Designing a minibinder against DNAase

The target is DNAase, with this sequence: MIRVVTKSQASIDALKPAFRACPNDFAVMLHEIEAGRVSVYHIQGEEVDCLLAGEVRGDTYFIWAAVGKNALKATRVLSEFVKQNDLTAMACHSYFPLVVRLLKRLGGVTESTHGNAKYLKWRL

The starting design is an 88-residue minibinder: MSIIEKIKSNKNLSEKAKEFFIQYVFVVYMVKGIESEEELKEFGKKSLKKDFPKISEKEYKYQLSIIDEVLFLMFNGKEEENIEYYFQ

Backbone model:
């Protein structure tokens, strides 16, 4: 279901394509993983196969990157775990206008500007 | 040839249009199994008009055919794809 793969270099490398719009952030994420602040998960289930890197920021789980099949369904699976640990929201950045547009259409997502990206947050 | 490679090699699309369809493929792959094919088609149609507000009727019909092809391939499971770009 959810497997911790934070120490897997192959899993970490597989996240690199998520940073095509901001490639320098991959190196920043590597430092945050080494510091123990960012963890990497492999989420597997029916029609779901996704790698996800993130961290707790206050009451919010922030997603650095997600790569794989049915990434939104993977975040739904992760959100059940996040709720059980008393977090109230999830968030991410996106540089991709169609991703931002889709997530806003699905509802419950707020948007704000963060540099050249959008900060997206939704309550659990 | 993957759908992303077909889009990148399509000489009838501007670079802006190629980027639109690359992102559209990612969106479909990201929410396949949550959103229906019909909902994603409507999303694509509205997004084309939003991002290309001056699009001619002829070009719009052509680009709708690309949306239809993307949805057909993604929902009929014809090929496993290595196209996995969602966040950041």
């Amino acid at each position: 279901m959810i497997r911790v793969v934070t120490k897997s270099q192959a899993s970490i490398d597989a996240l690199k394509p998520a940073f095509r719009a901001c490639p320098n952030d991959f190196a920043v994420m590597l430092h945050e993983i080494e510091a123990g602040r960012v963890s990497v998960y492999h989420i597997q289930g029916e029609e779901v196969d996704c790698l996800l890197a993130g961290e707790v920021r206050g009451d919010t789980y922030f997603i650095w990157a997600a790569v794989g099949k049915n990434a939104l369904k993977a975040t739904r699976v992760l959100s059940e775990f996040v709720k059980q640990n008393d977090l109230t929201a999830m968030a991410c950045h996106s540089y991709f206008p169609l991703v931002v547009r889709l997530l806003k259409r699905l509802g419950g997502v707020t948007e704000s500007t963060h540099g050249n990206a959008k900060y997206l947050k939704w309550r659990l | 040839m993957s759908i992303i490679e077909k889009i990148k090699s399509n000489k009838n699309l501007s670079e802006k249009a190629k980027e639109f369809f690359i992102q559209y493929v990612f969106v479909v792959y990201m929410v396949k199994g949550i959103e229906s094919e019909e909902e994603l088609k409507e999303f694509g149609k509205k997004s084309l008009k939003k991002d290309f507000p001056k699009i001619s009727e002829k070009e719009y019909k052509y680009q709708l055919s690309i949306i239809d092809e993307v949805l057909f391939l993604m929902f009929n499971g014809k090929e496993e794809e290595n196209i996995e770009y969602y966040f950041q």

Every structure and outcome described here is a computational prediction, and none has been tested in the lab.

The first candidate mutates the binder with G33→Q, S47→D and F87→W, and it ranks far worse than the starting design. Originally, S47 in the binder's third helix hydrogen bonds to the target's R101, F87 in its tail rests against target A66 and C92, and G33 in its second helix grazes target N70. The mutant cannot be placed reliably on the target, so there are no new contacts to explain the drop.

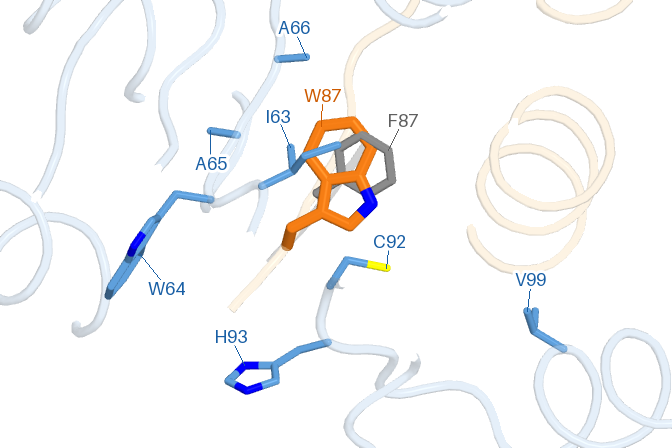
F87→W near target W64, A66, C92 and H93, with the old side chain in gray, the new one in orange and target residues in blue. In every panel, a dashed line is a polar contact in that particular model; the discussion ignores those that don't recur across predictions.

With Y29→G, I34→T and L73→F, predicted binding is reduced. Binder position 29 keeps its backbone hydrogen bond to target N70 but loses the ring that lay against G68 and K69. T34 trades isoleucine's packing on target L72 and K73 for a hydrogen bond to N70. The binder's own residue 73 makes no lasting contact either way, so lost packing along the second helix is the likelier cause.

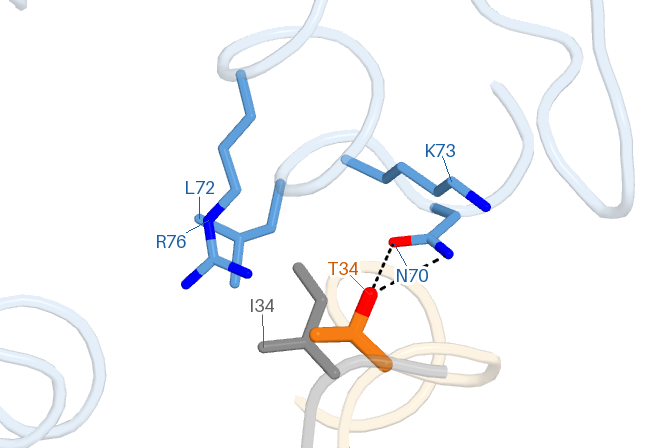
I34→T beside target N70, L72, K73 and R76.

Next come Q23→S, F43→Y and Y86→H, which together rank far lower. Binder Q23 touches target F96 and L98 and hydrogen bonds to the L98 backbone, whereas the shorter serine only touches L98. Y43 adds hydrogen bonds to the target backbone but stops packing against L98 and R101, and H86 settles on target A66 and V67. The second helix also loses backbone bonds to target N70 and A71, which may outweigh those gains.

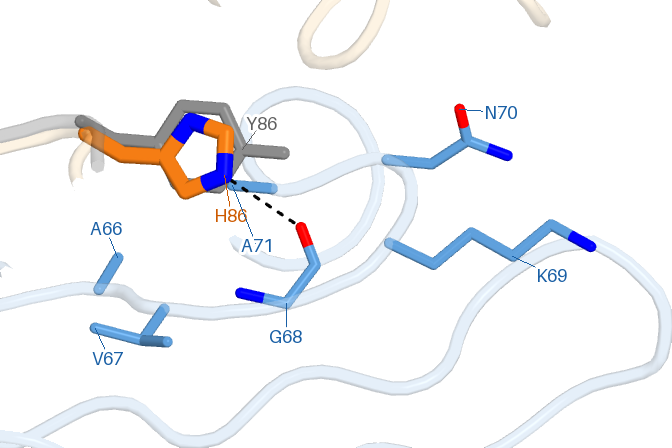
Y86→H alongside the target stretch from A66 to A71.

Combining E19→L, I34→L and F43→E greatly reduces predicted binding, and no dependable pose emerges. Leucine cannot form binder E19's salt bridge to target R20, and at 34 it reshapes a side chain that fits against target L72 and K73. Binder F43 lies across target L98, R101, L102 and R105. Glutamate might suit those arginines, but it is probably a poor partner for the leucines.

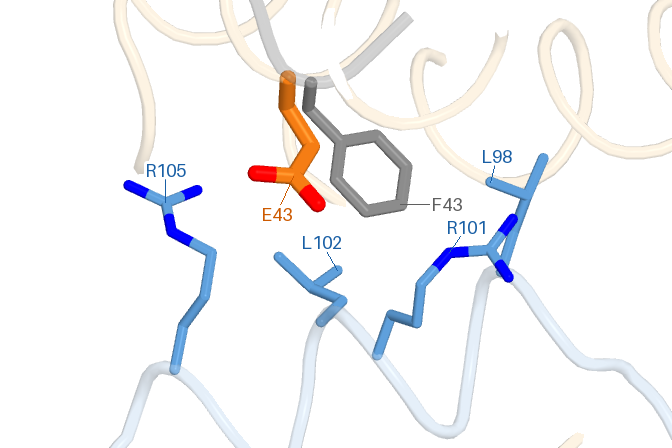
F43→E with target L98, R101, L102 and R105.

The candidate carrying M30→F, E84→N and Q88→Y ranks far worse. F30 reaches target L103 but gives up methionine's contact with V99 and the backbone bond to A71. In the tail, N84 hardly meets target V67, while Y88 spreads over target F19, D25, W64 and Y95 and loses the backbone bond to H93. The larger rings may be gaining surface at the expense of backbone pairing.

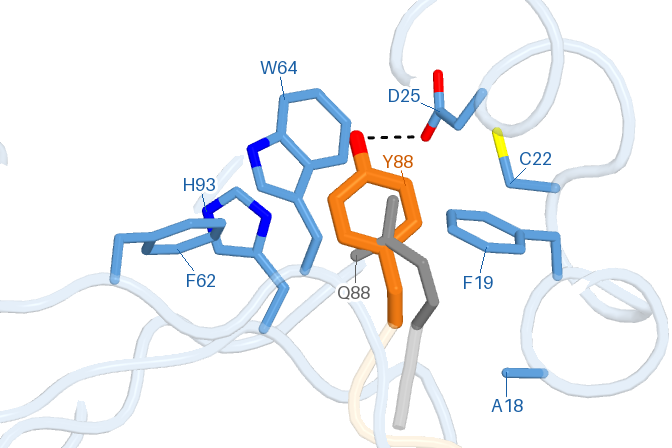
Q88→Y among target F19, D25, W64 and H93.

G33→A with F87→I ranks better than the starting design. Where glycine only brushed target N70, A33 packs against E47 and N70 and hydrogen bonds to N70 through its backbone. Alanine also favors a helix more than glycine does, which may steady this turn. I87 loses phenylalanine's contacts with target A66 and C92, so position 33 looks the likelier source of the gain, though neither mutation is tested alone. Both carry forward in the current lead.

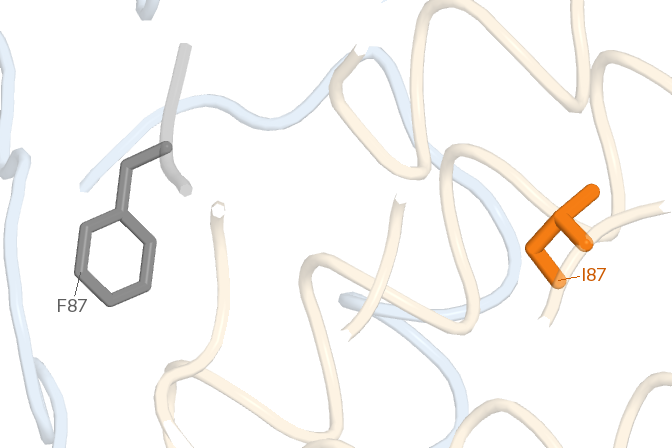
F87→I, with the previous binder overlaid on the new pose.

Adding A33→K and F43→I to that lead sharply reduces predicted binding. Lysine puts a long, charged chain where alanine sat against target E47 and N70, and isoleucine replaces the flat ring covering the target helix around L102 and R105. Either could disturb the fit, but the new pose is too uncertain to tell.

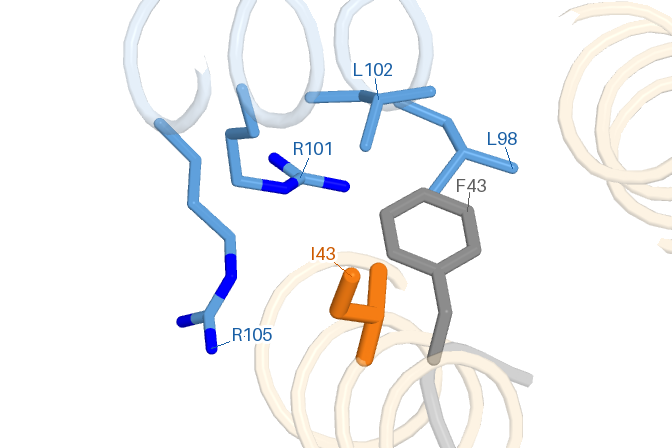
F43→I facing target L98, R101, L102 and R105.

With V31→S, E84→D and I87→F, predicted binding is improved. The restored F87 nestles against target A66, A71 and L72, and D84 meets target P17, whereas neither position held a stable contact in the lead. The smaller S31 keeps target L72 and lets go of L102, while its binder neighbor M30 picks up packing against both. A better-seated tail is one plausible explanation. All three mutations join A33 in the current lead.

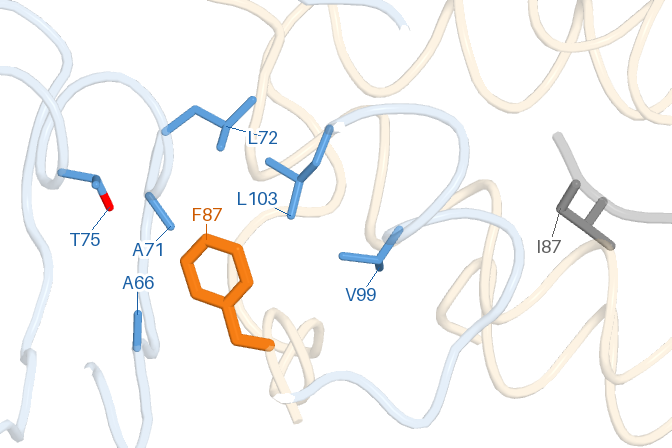
I87→F near target A66, A71, L72 and V99, with the previous binder overlaid on the new pose.

E35→Q and D51→W produce a candidate that ranks lower. In the lead, binder E35 forms a salt bridge with target R105, and D51 forms one with target R101. Q35 retains a hydrogen bond to R105, while W51 leans on target P97 and L98 instead. These neutral contacts apparently fall short of the charge pairs they replace.

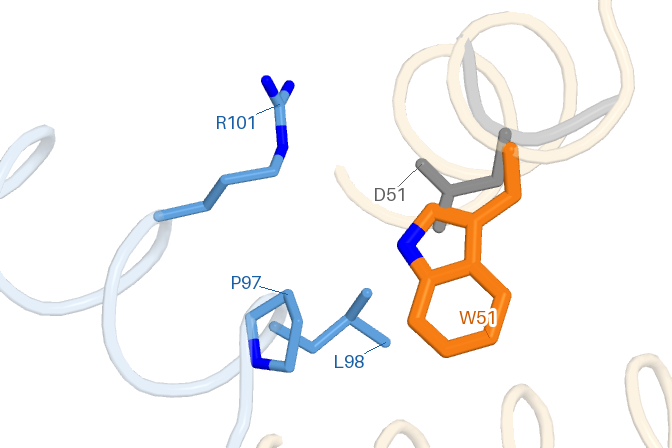
D51→W next to target P97, L98 and R101.

The combination of M30→D, I34→T and Y86→F ranks far worse. Binder M30 lies against target L72, V99 and L102, with its backbone bonded to A71 and L72. Aspartate keeps almost none of this, as might be expected of a charge in a greasy site. T34 loses hold of target L72, K73 and R76. F86 finds target A18, R20 and F96 and a backbone bond to A66, but that seems little compensation for a loosened second helix.

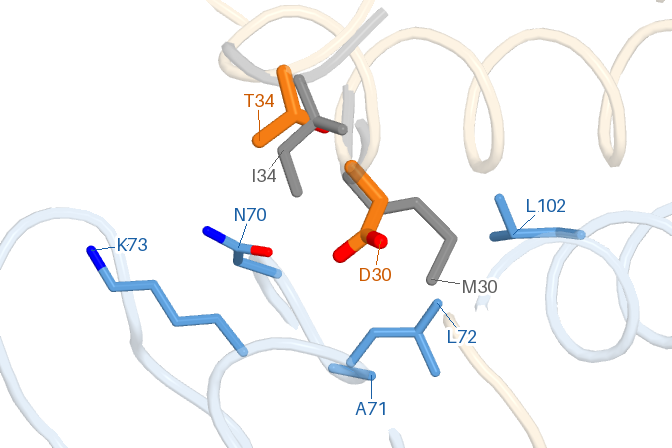
M30→D and I34→T near target A71, L72, K73 and L102, with the previous binder overlaid on the new pose.

Predicted binding is much reduced by A33→S, D51→G and E80→D. S33 keeps alanine's contacts with target N70 and adds a hydrogen bond, and binder residue 80 has no consistent partner before or after. The clearest loss is the salt bridge from D51 to target R101. Glycine may also weaken the binder's third helix, though the contacts cannot establish that.

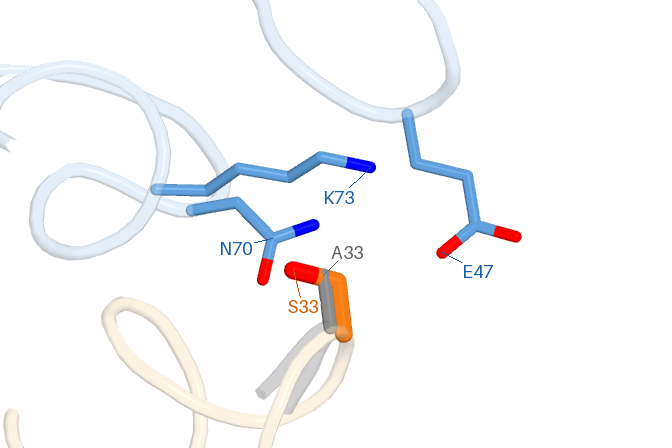
A33→S beside target E47, N70 and K73.

Another candidate makes Y29→F, D51→E and F87→I, and it ranks far lower. F29 preserves the contacts with target G68, K69 and N70, and E51 still pairs with target R101. I87 gains a backbone bond to target A66 but no longer reaches A71 or L72. Because isoleucine at 87 was also part of an earlier improvement, these modest changes do not readily explain so large a fall.

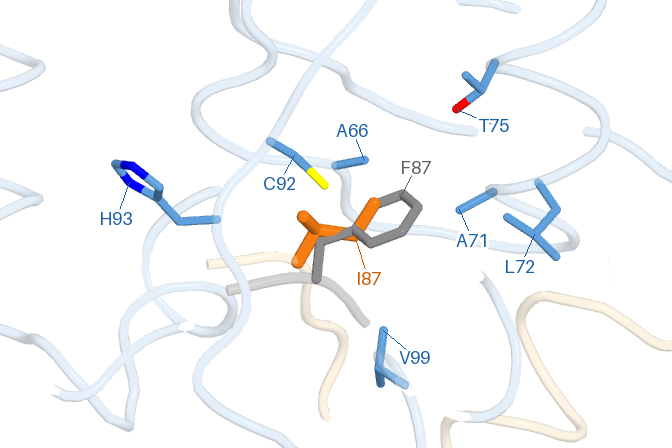
F87→I with target A66, A71, L72 and C92.

Q23→I, F87→M and Q88→D rank far worse as a set, and the binder shifts on the target. I23 still touches target F96 and L98, but its side chain cannot hydrogen bond to the L98 backbone. In the tail, M87 moves to target C92 and D88 rests on target F19 and W64. Binder E19 loses its salt bridge to target R20, and binder V27 and M30 leave target V99, suggesting that the disturbance spreads along the second helix.

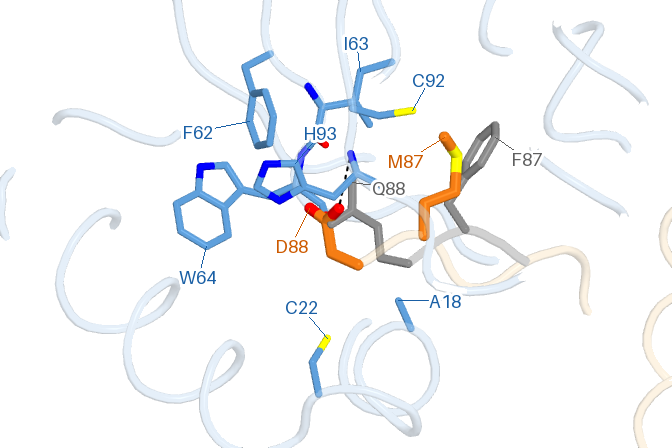
Q88→D and F87→M near target I63, W64, C92 and H93.

The candidate with E19→L, F43→L and Y85→E ranks worse. L19 gives up the salt bridge to target R20. L43 holds on to target R101, L102 and R105 but misses L98, and E85 only skims the target where tyrosine lay against P17, A18 and R20. Each mutation removes something, so the cost may be shared.

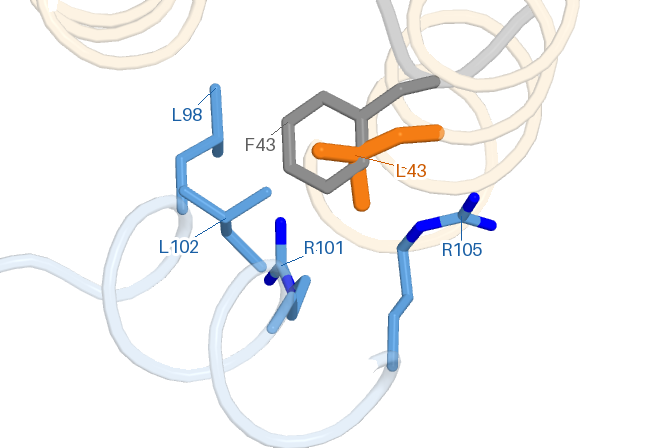
F43→L against target L98, R101, L102 and R105.

After A33→N, D84→Q and Q88→E, predicted binding is greatly reduced. N33 meets target N70 much as alanine does, and binder residue 84 switches from target P17 to V67. E88 packs against target F19 and Y95, where glutamine was only loosely associated, but it brings a negative charge close to target D25. That repulsion may contribute to the drop.

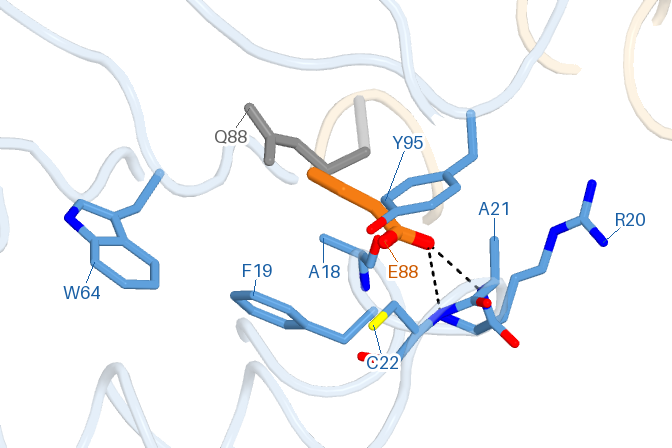
Q88→E among target F19, R20, W64 and Y95.

E19→M, I34→A and F87→I together rank lower than the current lead. The salt bridge to target R20 disappears, and A34 scarcely reaches the target surface around L72 and R76 that isoleucine covered. I87 touches target C92 in place of A66, A71 and L72. Binder Y85 gains contacts with target G68 and A71, apparently too little to offset the losses.

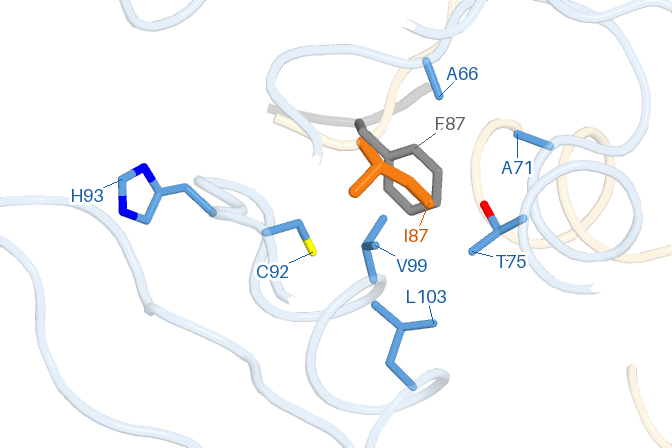
F87→I near target A66, A71, C92 and V99.

Introducing F26→G, E35→Y and S47→D improves predicted binding. S47 offered a hydrogen bond to target R101, whereas D47 forms salt bridges with both R101 and R105 and touches L98. Y35 gives up glutamate's pairing with target R105 and lies against L102 and L106, while G26 drops a contact with target R20. The mutations may complement each other, with D47 taking over the arginine as Y35 covers the leucines. S47→D also appeared in the first candidate, so it is no guarantee of a gain. All three pass into the current lead.

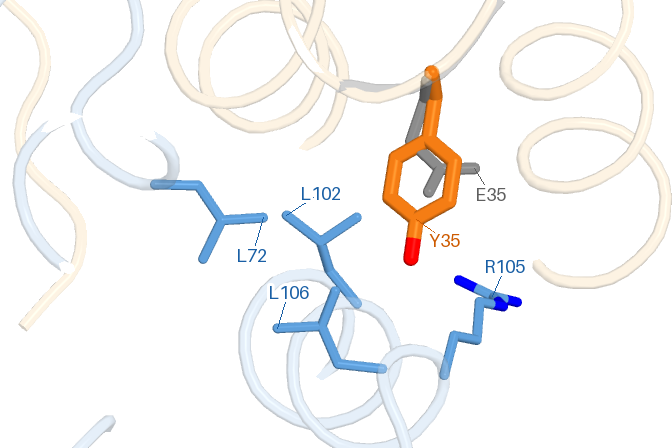
E35→Y beside target L72, L102, R105 and L106.

On this background, A33→S, F43→R and F87→Y rank far worse, with no trustworthy placement of the binder. In the lead, A33 meets target N70, F43 rests on target L102 and R105, and F87 touches target V99. Arginine at 43 would bring a positive charge near R105, and tyrosine would add a hydroxyl near a nonpolar patch, but both explanations remain conjecture.

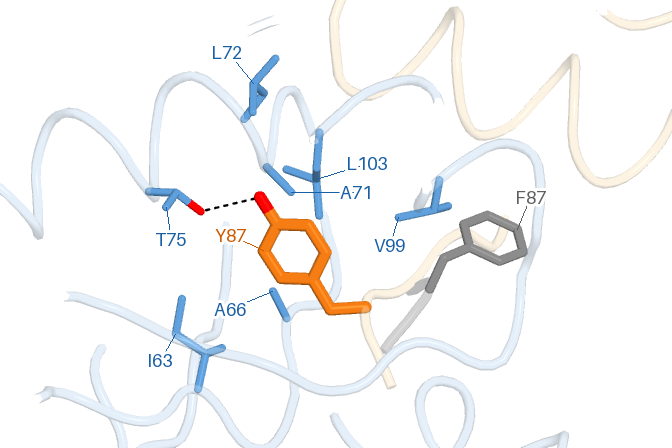
F87→Y with target A66, A71, L72, V99 and L103.

With I22→V and E80→M, predicted binding is essentially unchanged. Binder residue 22 only grazes target R20 in either form. M80 loses the salt bridge that E80 makes with target K69 in the current lead, which suggests that this pair contributes little. Neither mutation is kept.

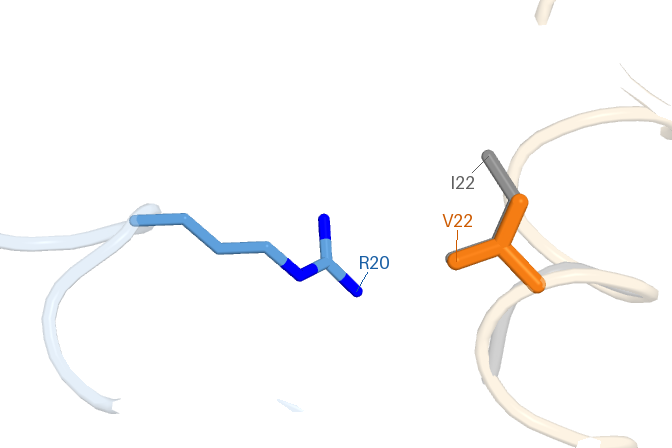
I22→V next to target R20.

The best design overall is therefore the lead carrying F26→G, V31→S, G33→A, E35→Y, S47→D and E84→D, with position 87 back at its original phenylalanine. It ranks far higher than the starting design, and its interface is predicted with confidence.

Its sequence is: MSIIEKIKSNKNLSEKAKEFFIQYVGVVYMSKAIYSEEELKEFGKKDLKKDFPKISEKEYKYQLSIIDEVLFLMFNGKEEENIDYYFQ

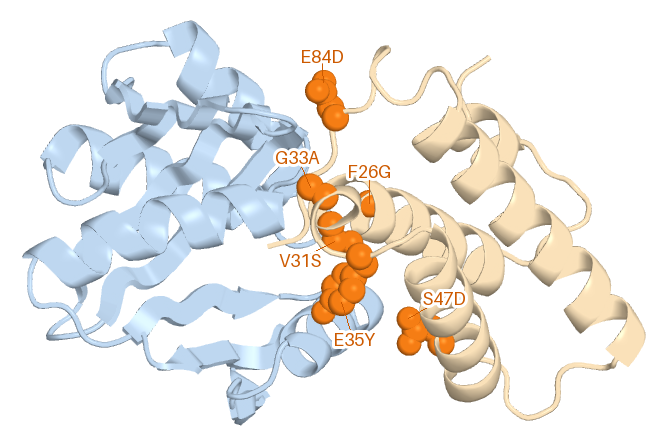
The final complex, with the target in pale blue, the binder in pale orange and side chains that differ from the start as orange spheres.

Because the mutations always come in groups, lessons about single positions are inferences. Above all, the predictions favor a second helix that lays nonpolar side chains on the target's L72, L98, V99 and L102. Binder V27, M30 and I34 do much of this work, and Y35 extends the coverage to target L106. Polar contacts appear to position the helix: E19 pairs with target R20, Q23 bonds to the target backbone at L98, and the binder backbone around 29 to 33 bonds to target N70, A71 and L72. Small side chains fit at 31 and 33, with serine and alanine in the best design.

On the third helix, the predictions favor phenylalanine at 43 against target L102 and R105, along with aspartates at 47 and 51 facing the target's arginine pair, R101 and R105. The tail's contacts vary more, but the best design keeps aromatic residues at 85 to 87 and a neutral glutamine at 88. The predictions disfavor candidates that put a charge at binder positions 30 or 43, shrink I34, remove the polar contacts of E19, Q23 or D51, or bring an acidic side chain close to the target's D25.